The target, a bacterial DUF1330 domain-containing protein, has this sequence: MSAPTARCHLEPTREAGRRFIQRGLVGEVTMLNLLRFREVADYGATPELAPAHPISGAEAFERYIRHTLPLLRQTGGELLYLGSAQAWLIGPENERWDRVMLVRQSSVEAFLGFASHAGYLEGLGHRTAALEDSRLLPMTAHPFTAVEGARP

The starting design is a 72-residue minibinder: SIDDFVDKEFAKEDDSEETKKAKKRVKKILKEAKKDPSKIDKALDEIEEALKGIFGAHYKFLALLFIWRLAQ

The two are predicted to dock like this:
């Protein structure tokens, strides 16, 4: 059976990280985040962050955002888009995502500095508690020259 | 310099002997990879292992940062 992996994807694999570095991206990088929430947040790995009463995965993720958004801005990043989603209109029928973010980083170095920063990591437990699964896709601006691109 | 950016990233960690040893090893790996770029892929693997347990779950991004800075 050639099924897609059922594994939870909350951190990069070594190979994915190597491929990312090898792209040698220059300039701004926009990170597409696809997020699927647990029904109830699971603070088992960071019990010191757990609220007094159970909260939803979505609510835990809001705590993560409140913690990390100021730090993102301090490192030159910006949240460009935050949206809610469900099933694909075109895509696998058994796949859904609850939240989508577009995060702009001024450079690969800025992103890596942010993602490894001790201040960011203090709130990371909220993200771990919130998410059933995720995807992180680094993107660079693609020139769109349809209006100008007819110049032979 | 390699020494400067490794020192900067380790500055907020404790002064344990384990942390001092990891910092020294990371500097050595990066200096060797700078002299011989064919070693960069192996250097990433070795840096990840040196940081594991010191930097918690974020060690993979830190290892990538070190290699990125070296390649610039």
């Amino acid at each position: 059976m050639s099924a897609p992996t059922a594994r939870c994807h909350l951190e990069p694999t070594r190979e994915a990280g190597r491929r990312f570095i090898q792209r040698g991206l220059v300039g701004e990088v926009t990170m597409l985040n696809l997020l699927r929430f647990r029904e109830v947040a699971d603070y088992g790995a960071t019990p010191e962050l757990a609220p007094a009463h159970p909260i939803s995965g979505a609510e835990a993720f809001e705590r993560y955002i409140r913690h990390t958004l100021p730090l993102l801005r301090q490192t030159g990043g910006e949240l460009l888009y935050l949206g809610s989603a469900q099933a694909w209109l075109i895509g696998p029928e058994n796949e859904r995502w609850d939240r989508v973010m577009l995060v702009r980083q001024s450079s690969v170095e800025a992103f890596l500095g942010f993602a490894s920063h001790a201040g960011y990591l203090e709130g990371l437990g909220h993200r771990t508690a919130a998410l059933e699964d995720s995807r992180l896709l680094p993107m660079t601006a693609h020139p769109f020259t349809a209006v100008e691109g007819a110049r032979p | 310099s390699i020494d400067d950016f490794v020192d900067k990233e380790f500055a907020k960690e404790d002064d344990s002997e384990e942390t001092k040893k990891a910092k020294k090893r990371v500097k050595k790996i990066l200096k060797e990879a700078k002299k011989d770029p064919s070693k960069i892929d192996k250097a990433l693997d070795e840096i990840e292992e040196a940081l594991k347990g010191i930097f918690g779950a974020h060690y993979k991004f830190l290892a990538l940062l070190f290699i990125w800075r070296l390649a610039q």

The site on the target includes a helix carrying R14, G17, R18 and I21, the neighboring loop residue P12, and a helical region running from V108 to L124. The binder's helix 3 faces target R14 and R18, while its helix 4 lies across target P12, I21 and L112. Every structure and outcome here comes from computation, with nothing measured. Each step changes binder residues in the best design so far, the incumbent, and is compared with it.

Step 1 is L44F/E48G/L62E. L44 rests against target R18, E48 forms a salt bridge with target R14, and L62 touches target S116. The variant is far inferior by the score. It has no reliable pose, so its contacts cannot be read, though losing a helix-friendly side chain and adding a charge at the interface could both be costly.

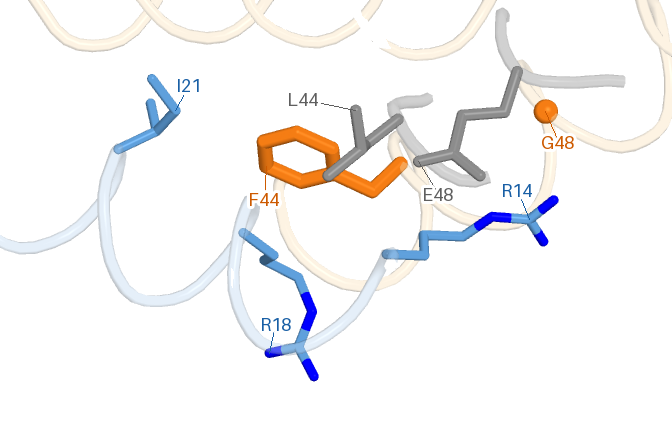
L44F and E48G near target R14, R18 and I21, with old side chains gray, new ones orange and target residues blue. Here and below, any dashes link polar atoms that lie close in one sampled model; some don't hold up in repeat predictions, and the text doesn't count them.

Step 2, E48T/K60D/L64M, revisits the salt-bridging E48. K60 hydrogen-bonds to the backbone of target P12, and L64 contacts target G17, I21 and L112. The result is a better predicted binder and becomes the incumbent. T48 still touches target R14, and M64 extends to target P12. D60 also touches that proline but sits near the like-charged target E11. Methionine's flexible reach may help, although the changes cannot be separated.

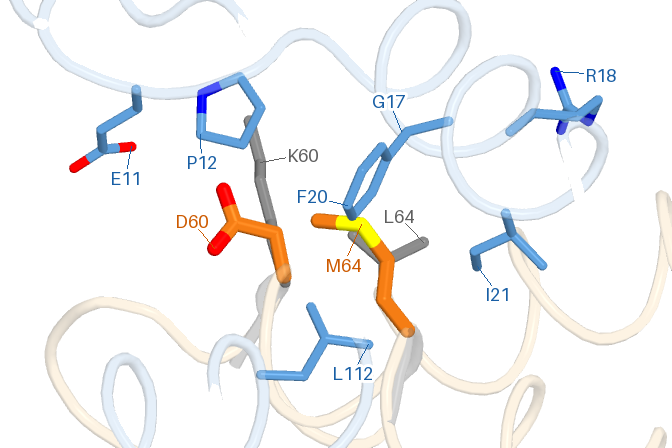
L64M and K60D with target E11, P12, G17, I21 and L112.

Step 3 tries L44W/F61I. L44 lies against target R18, and F61 against target P12, F111, L112 and A115. The predicted effect is negative. W44 spreads over target R14, G17, R18 and I21, but binder D45 and T48 lose contacts with those arginines. I61 gains target S116 and loses F111. Tryptophan may crowd its neighbors, while isoleucine seems too short.

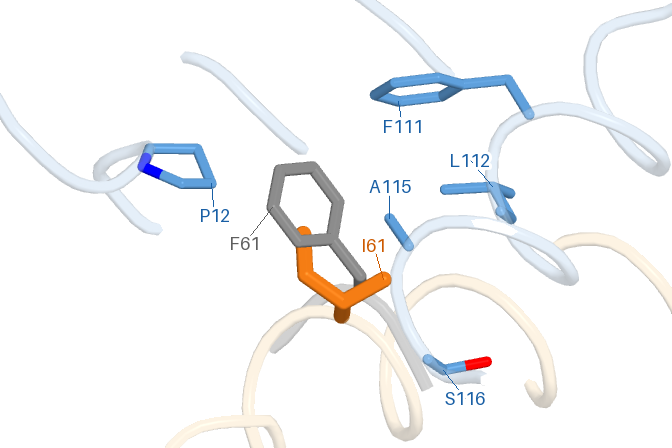
F61I with target P12, F111, L112, A115 and S116.

Step 4, L44W/D60F, replaces the leucine on target R18 and the aspartate beside target E11 and P12. The pair is predicted to destabilize the complex. F60 lies against both of those target residues, while W44 meets target R14, G17 and I21. Binder T48 and E49 lose hold of target R14, again suggesting crowding.

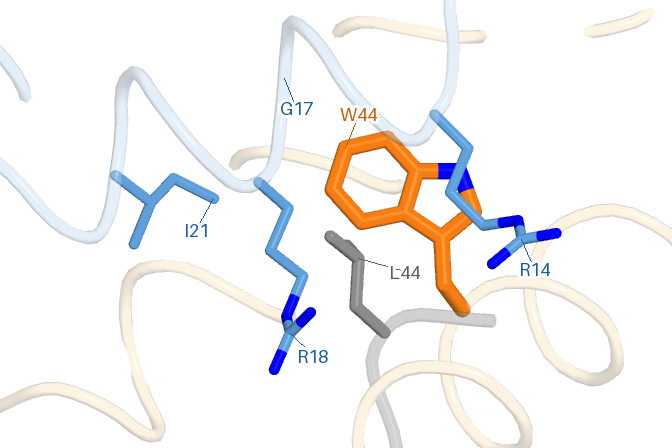
L44W with target R14, G17, R18 and I21.

Step 5, L44W/H58E/D60F, adds a loop change to that pair. H58 hydrogen-bonds to the backbone of target A115 and touches target Y120, L121 and L124. This is a much poorer predicted binder than the incumbent. E58 retains only target L121, and F60 contacts target P12 and R14. The steeper fall than in step 4 points to glutamate, which cannot donate a hydrogen bond to a backbone carbonyl.

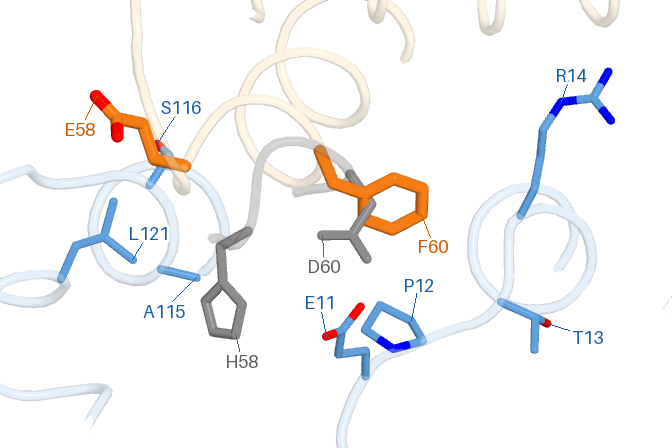
H58E and D60F with target P12, R14, A115, S116 and L121.

Step 6 is H58F/D60F/M64F, at positions facing target A115 and L121, target P12, and target I21 and L112, respectively. The predicted effect is strongly negative, and the binder cannot be placed with confidence. So many rigid rings may not fit together, but no single one can be blamed.

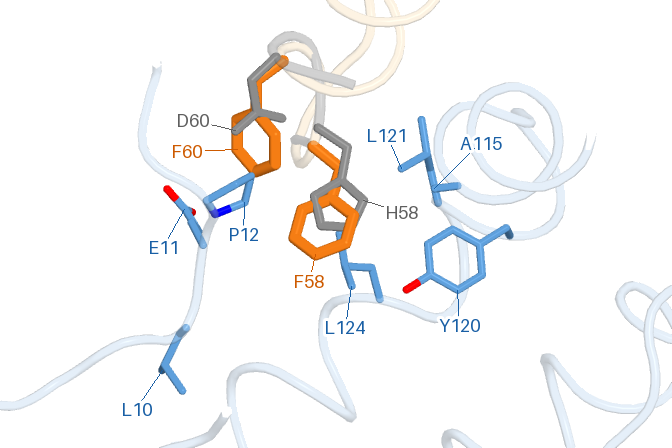
H58F and D60F near target E11, P12, A115, Y120 and L121.

Step 7 is I2L/D60F. I2, in helix 1, has no lasting contact with the target, and D60 still sits by target E11 and P12. The variant is superior by the score and takes over as incumbent. F60 covers target P12, T13, R14 and G17, and binder H58 moves its backbone hydrogen bond to target S116. Since L2 also stays off the target, the likely gain is from replacing a repelled charge with a broad nonpolar face. That implicates L44W in step 4.

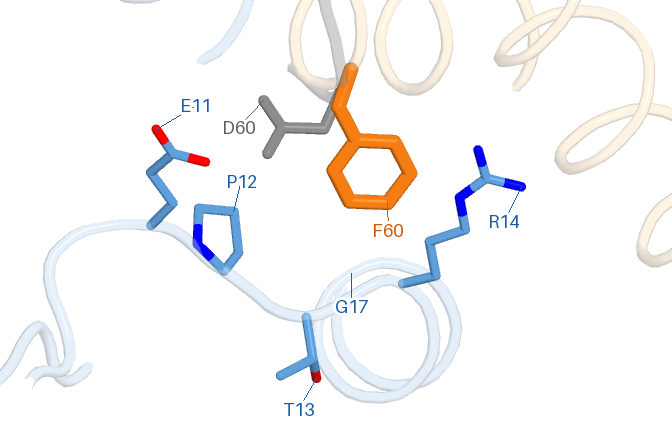
D60F with target E11, P12, T13, R14 and G17.

Step 8, T48E/Y59A, alters the threonine touching target R14 and a helix 4 tyrosine with no persistent target contact. It is predicted to destabilize the complex severely. E48 regains its salt bridge to target R14, and A59 makes no stable contact. These contacts do not explain the loss; perhaps Y59 supports the binder's own fold.

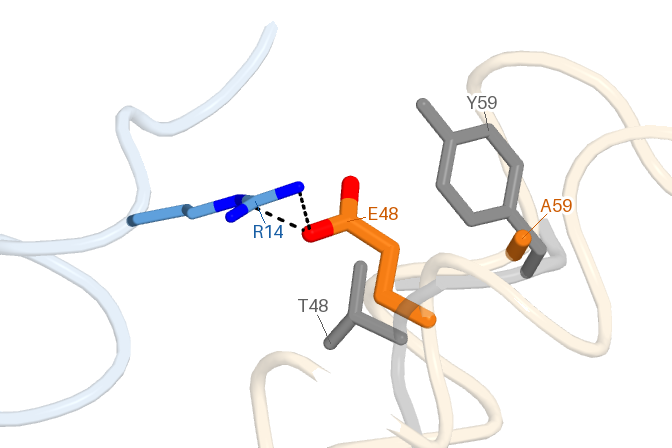
T48E and Y59A, with target R14.

In step 9, L44W/T48E/F61I, the old residues touch target R18, target R14, and target P12, F111, A115 and S116, respectively. The design is inferior by the score. W44 reaches target G17 and I21, and E48 pairs with target R14, but binder E49 loses its own bridge there. I61 gives up target P12 and F111. The new ion pair may merely replace an old one while packing suffers.

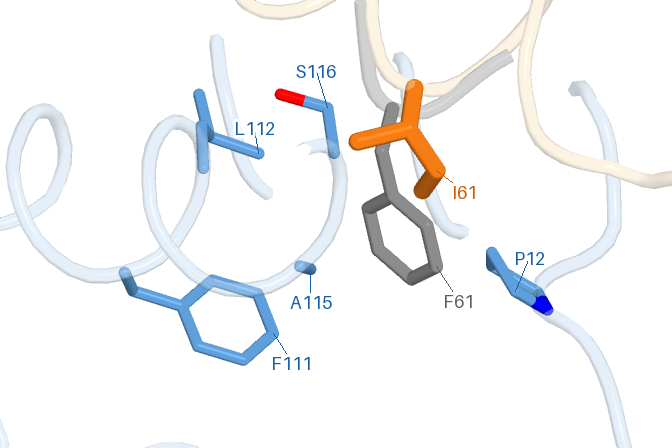
F61I with target P12, F111, L112, A115 and S116.

Step 10 is R25K/L44W/H58E. Binder R25, in helix 2, has no regular target partner, L44 meets target R18, and H58 bonds to the target S116 backbone. The predicted effect is sharply negative. The pose shifts, E58 touches target L121 and L124 without a backbone bond, and binder T48 and E49 release target R14. With K25 off the interface, the other changes are the likelier causes.

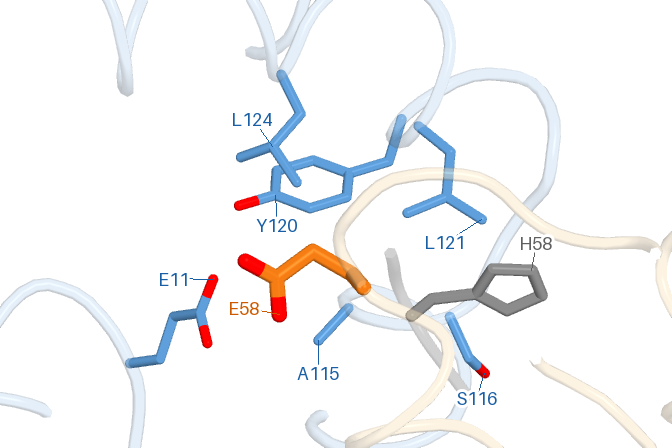
H58E with target A115, S116, Y120, L121 and L124.

Step 11, L44W/H58E/F61I, changes the side chains on target R18, S116 and F111 together. It yields a far poorer predicted binder. E58 again lacks the backbone bond, I61 misses target F111, and with W44 present binder E49 loses its salt bridge. The drop exceeds that of step 9, consistent with glutamate being ill suited to position 58.

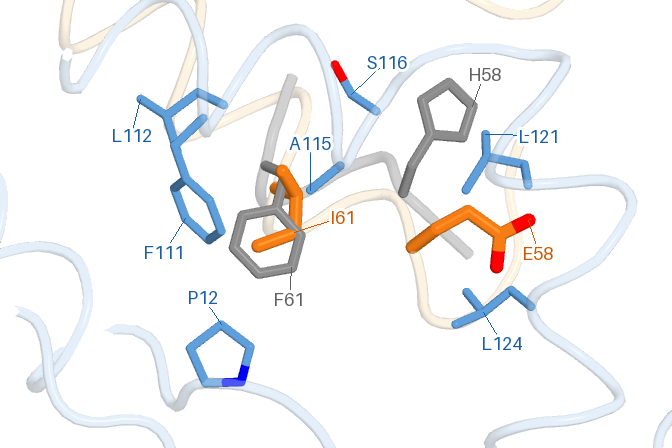
F61I and H58E with target P12, F111, A115, S116 and L121.

Step 12, L44W/I47L, changes the leucine on target R18 and a nearby isoleucine without sustained target contact. By the score it is greatly inferior. W44 contacts target G17, R18 and I21, L47 finds no partner, and binder T48 and E49 let go of target R14. Tryptophan again appears to gain contacts at its neighbors' expense, though I47L may also disturb the binder's core.

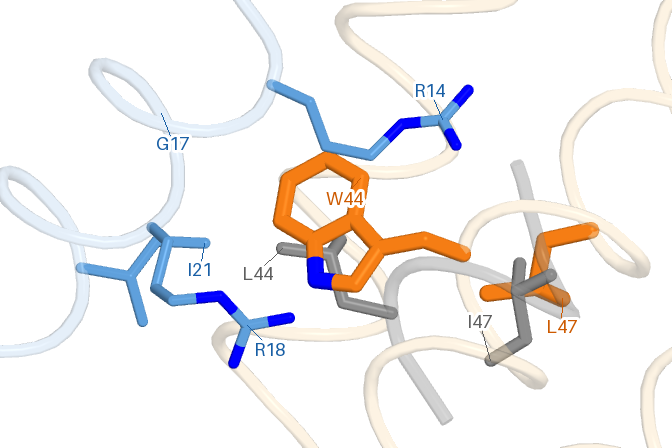
L44W and I47L with target R14, G17, R18 and I21.

Step 13 is D41S/R69Q. D41, in helix 3, touches target R18 and hydrogen-bonds to target Q22, while R69, in helix 4, forms a salt bridge with target E109. The predicted effect is negative. S41 hydrogen-bonds to target R18 and Q69 to target E109, which binder L65 no longer touches. Trading an ion pair for a neutral bond is a plausible cost.

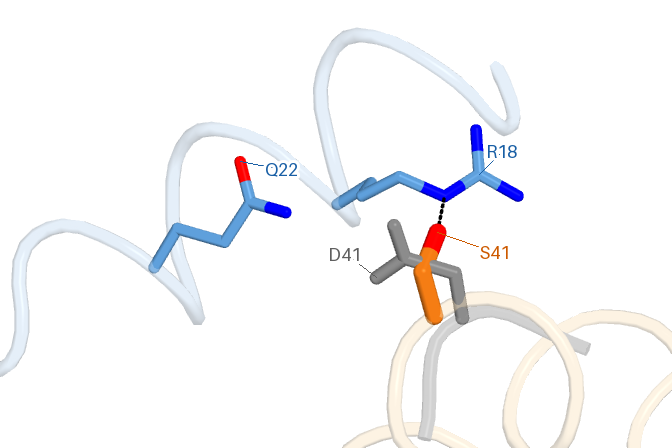
D41S with target R18 and Q22.

Step 14, H58L/F61L, replaces the histidine bonded to the target S116 backbone and the phenylalanine spanning target P12, F111, A115 and S116. This is predicted to destabilize the complex greatly. L58 keeps touching target S116 and L121 but cannot form the bond, and L61 retains only target A115. Nonpolar character alone seems insufficient at these positions.

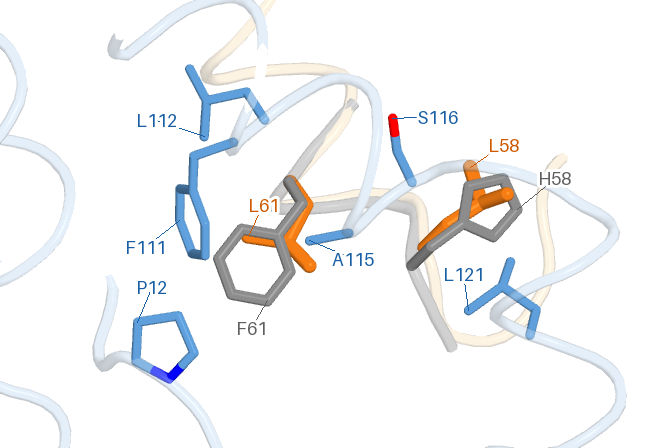
F61L and H58L with target P12, F111, A115, S116 and L121.

Step 15 is H58V/L65I, with H58 against target S116 and L121, and L65 against target E109 and L112. The variant is a poorer predicted binder. I65 keeps the same partners, and V58 contacts target A115, S116, Y120 and L121. The wider packing apparently fails to replace the hydrogen bond, although a beta-branched residue may also strain helix 4.

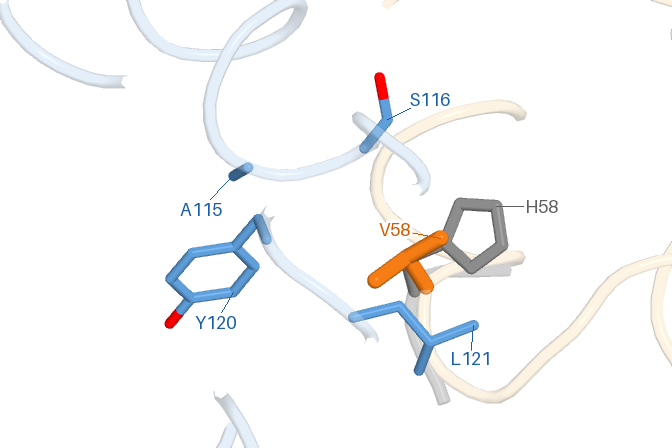
H58V with target A115, S116, Y120 and L121.

Step 16, H58S/L65R, puts polar residues at those same positions, facing target S116 and L112. It is inferior by the score. S58 bonds to the target A115 backbone, and R65 pairs with target E109 while touching L112 and G113. However, binder positions 58, 61 and 62 all stop packing against target S116. Serine may be too small, or arginine may disturb the fit.

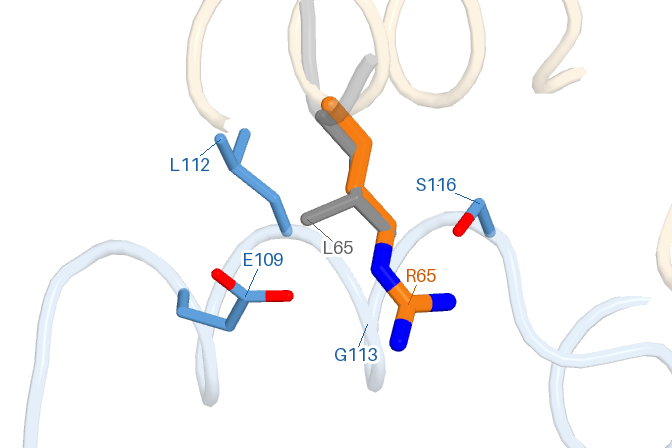
L65R with target E109, L112, G113 and S116.

Step 17 is D14G/T48E/F61I. Binder D14 is a loop residue with no steady hold on the target, T48 touches target R14, and F61 reaches target P12 and F111. The changes are predicted to destabilize the complex. E48 makes its salt bridge, but I61 contacts only target L112 and A115, and binder L62 and L65 also lose contacts. Looser packing along helix 4 is a likely cause.

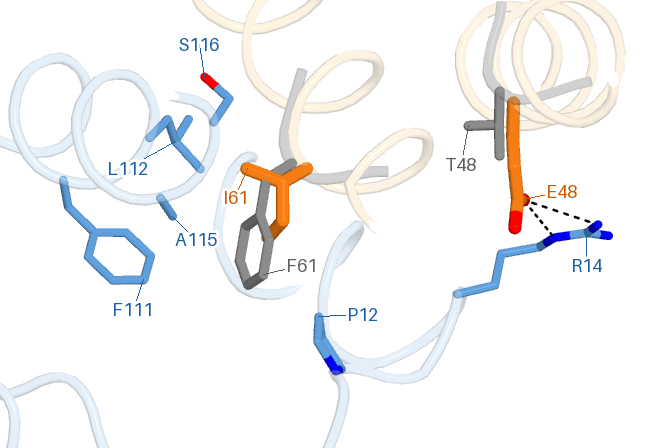
F61I and T48E with target P12, R14, F111, L112 and A115.

Step 18, T48E/I54V/F61I, combines the same interface changes with one at I54, a loop residue lacking consistent target contact. The predicted effect is heavily negative. E48 pairs with target R14 as binder E49 lets go, and both I61 and binder F60 lose target P12. V54 stays off the target, so the larger fall than in step 17 might reflect altered support for the loop.

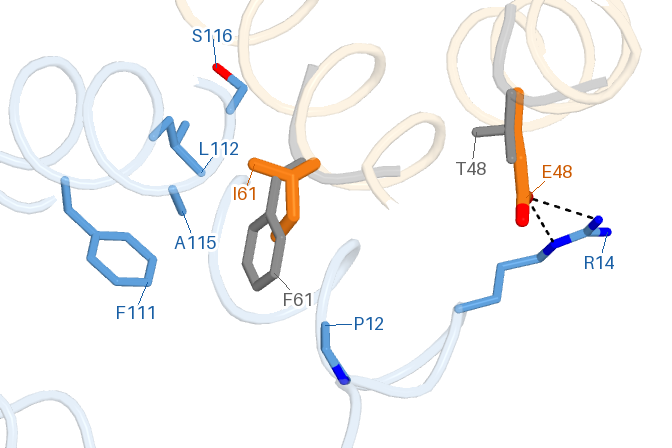
F61I and T48E with target P12, R14, F111, A115 and S116.

Step 19 is D41S/H58N. D41 contacts target R18 and Q22, and H58 bonds to the target S116 backbone while touching L121. The design is a better predicted binder and becomes the incumbent. S41 rests on target R18. N58 preserves the histidine's packing and hydrogen-bonds to the backbone of target A115, S116 and H117. Its amide probably suits this stretch of exposed backbone, though neither change is tested alone.

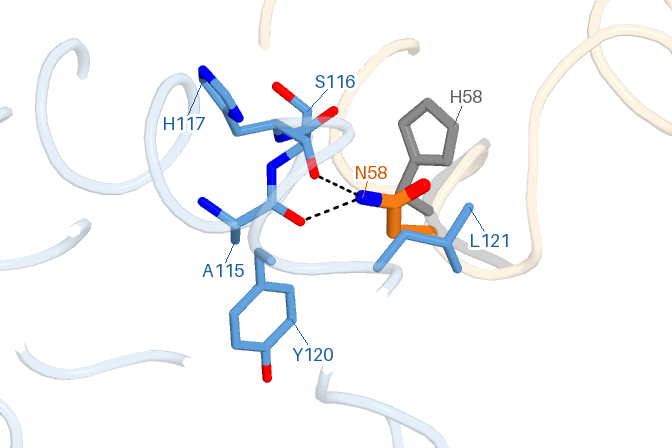
H58N with target A115, S116, H117, Y120 and L121.

That design is the best overall. It carries I2L/D41S/E48T/H58N/K60F/L64M, is far superior to the start by the score, and has a confidently predicted interface.

Its sequence is: SLDDFVDKEFAKEDDSEETKKAKKRVKKILKEAKKDPSKISKALDEITEALKGIFGANYFFLAMLFIWRLAQ

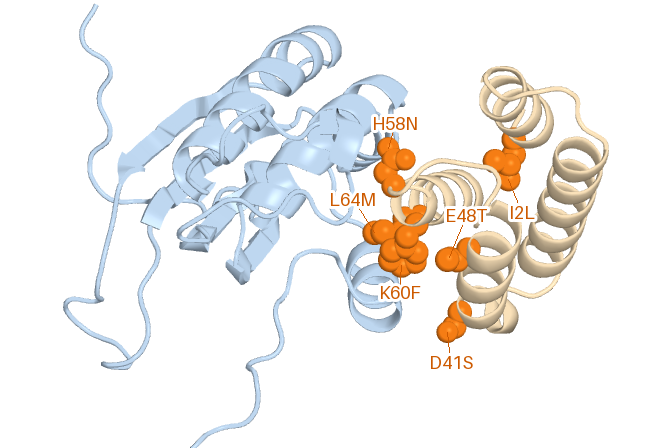
The final complex, with the target pale blue, the binder pale orange and side chains that differ from the start as orange spheres.

For this target, the predictions favor a largely nonpolar face on binder helix 4. Phenylalanine at 60 covers target P12 through R14 and G17, and phenylalanine at 61 reaches target F111, which isoleucine and leucine miss. M64, L65 and W68 gather around target L112, with M64 and W68 also covering target I21, although W68 was never varied. At the edge, R69 supplies a positive charge for target E109.

At loop position 58, the favored side chain is a compact hydrogen-bond donor that can also pack against target S116 and L121, with asparagine in the best design. On helix 3, the predictions favor modest side chains against target R14 and R18, namely S41, L44 and T48, with E49 providing the salt bridge.

They disfavor aromatic bulk at binder position 44, acidic or nonpolar residues at 58, and aliphatic replacements at 61. Restoring glutamate at 48 never comes with a predicted gain, and binder I47, I54 and Y59 deserve caution despite lying off the interface. Because these lessons come from combined changes, the recurring patterns are firmer than any claim about a single residue.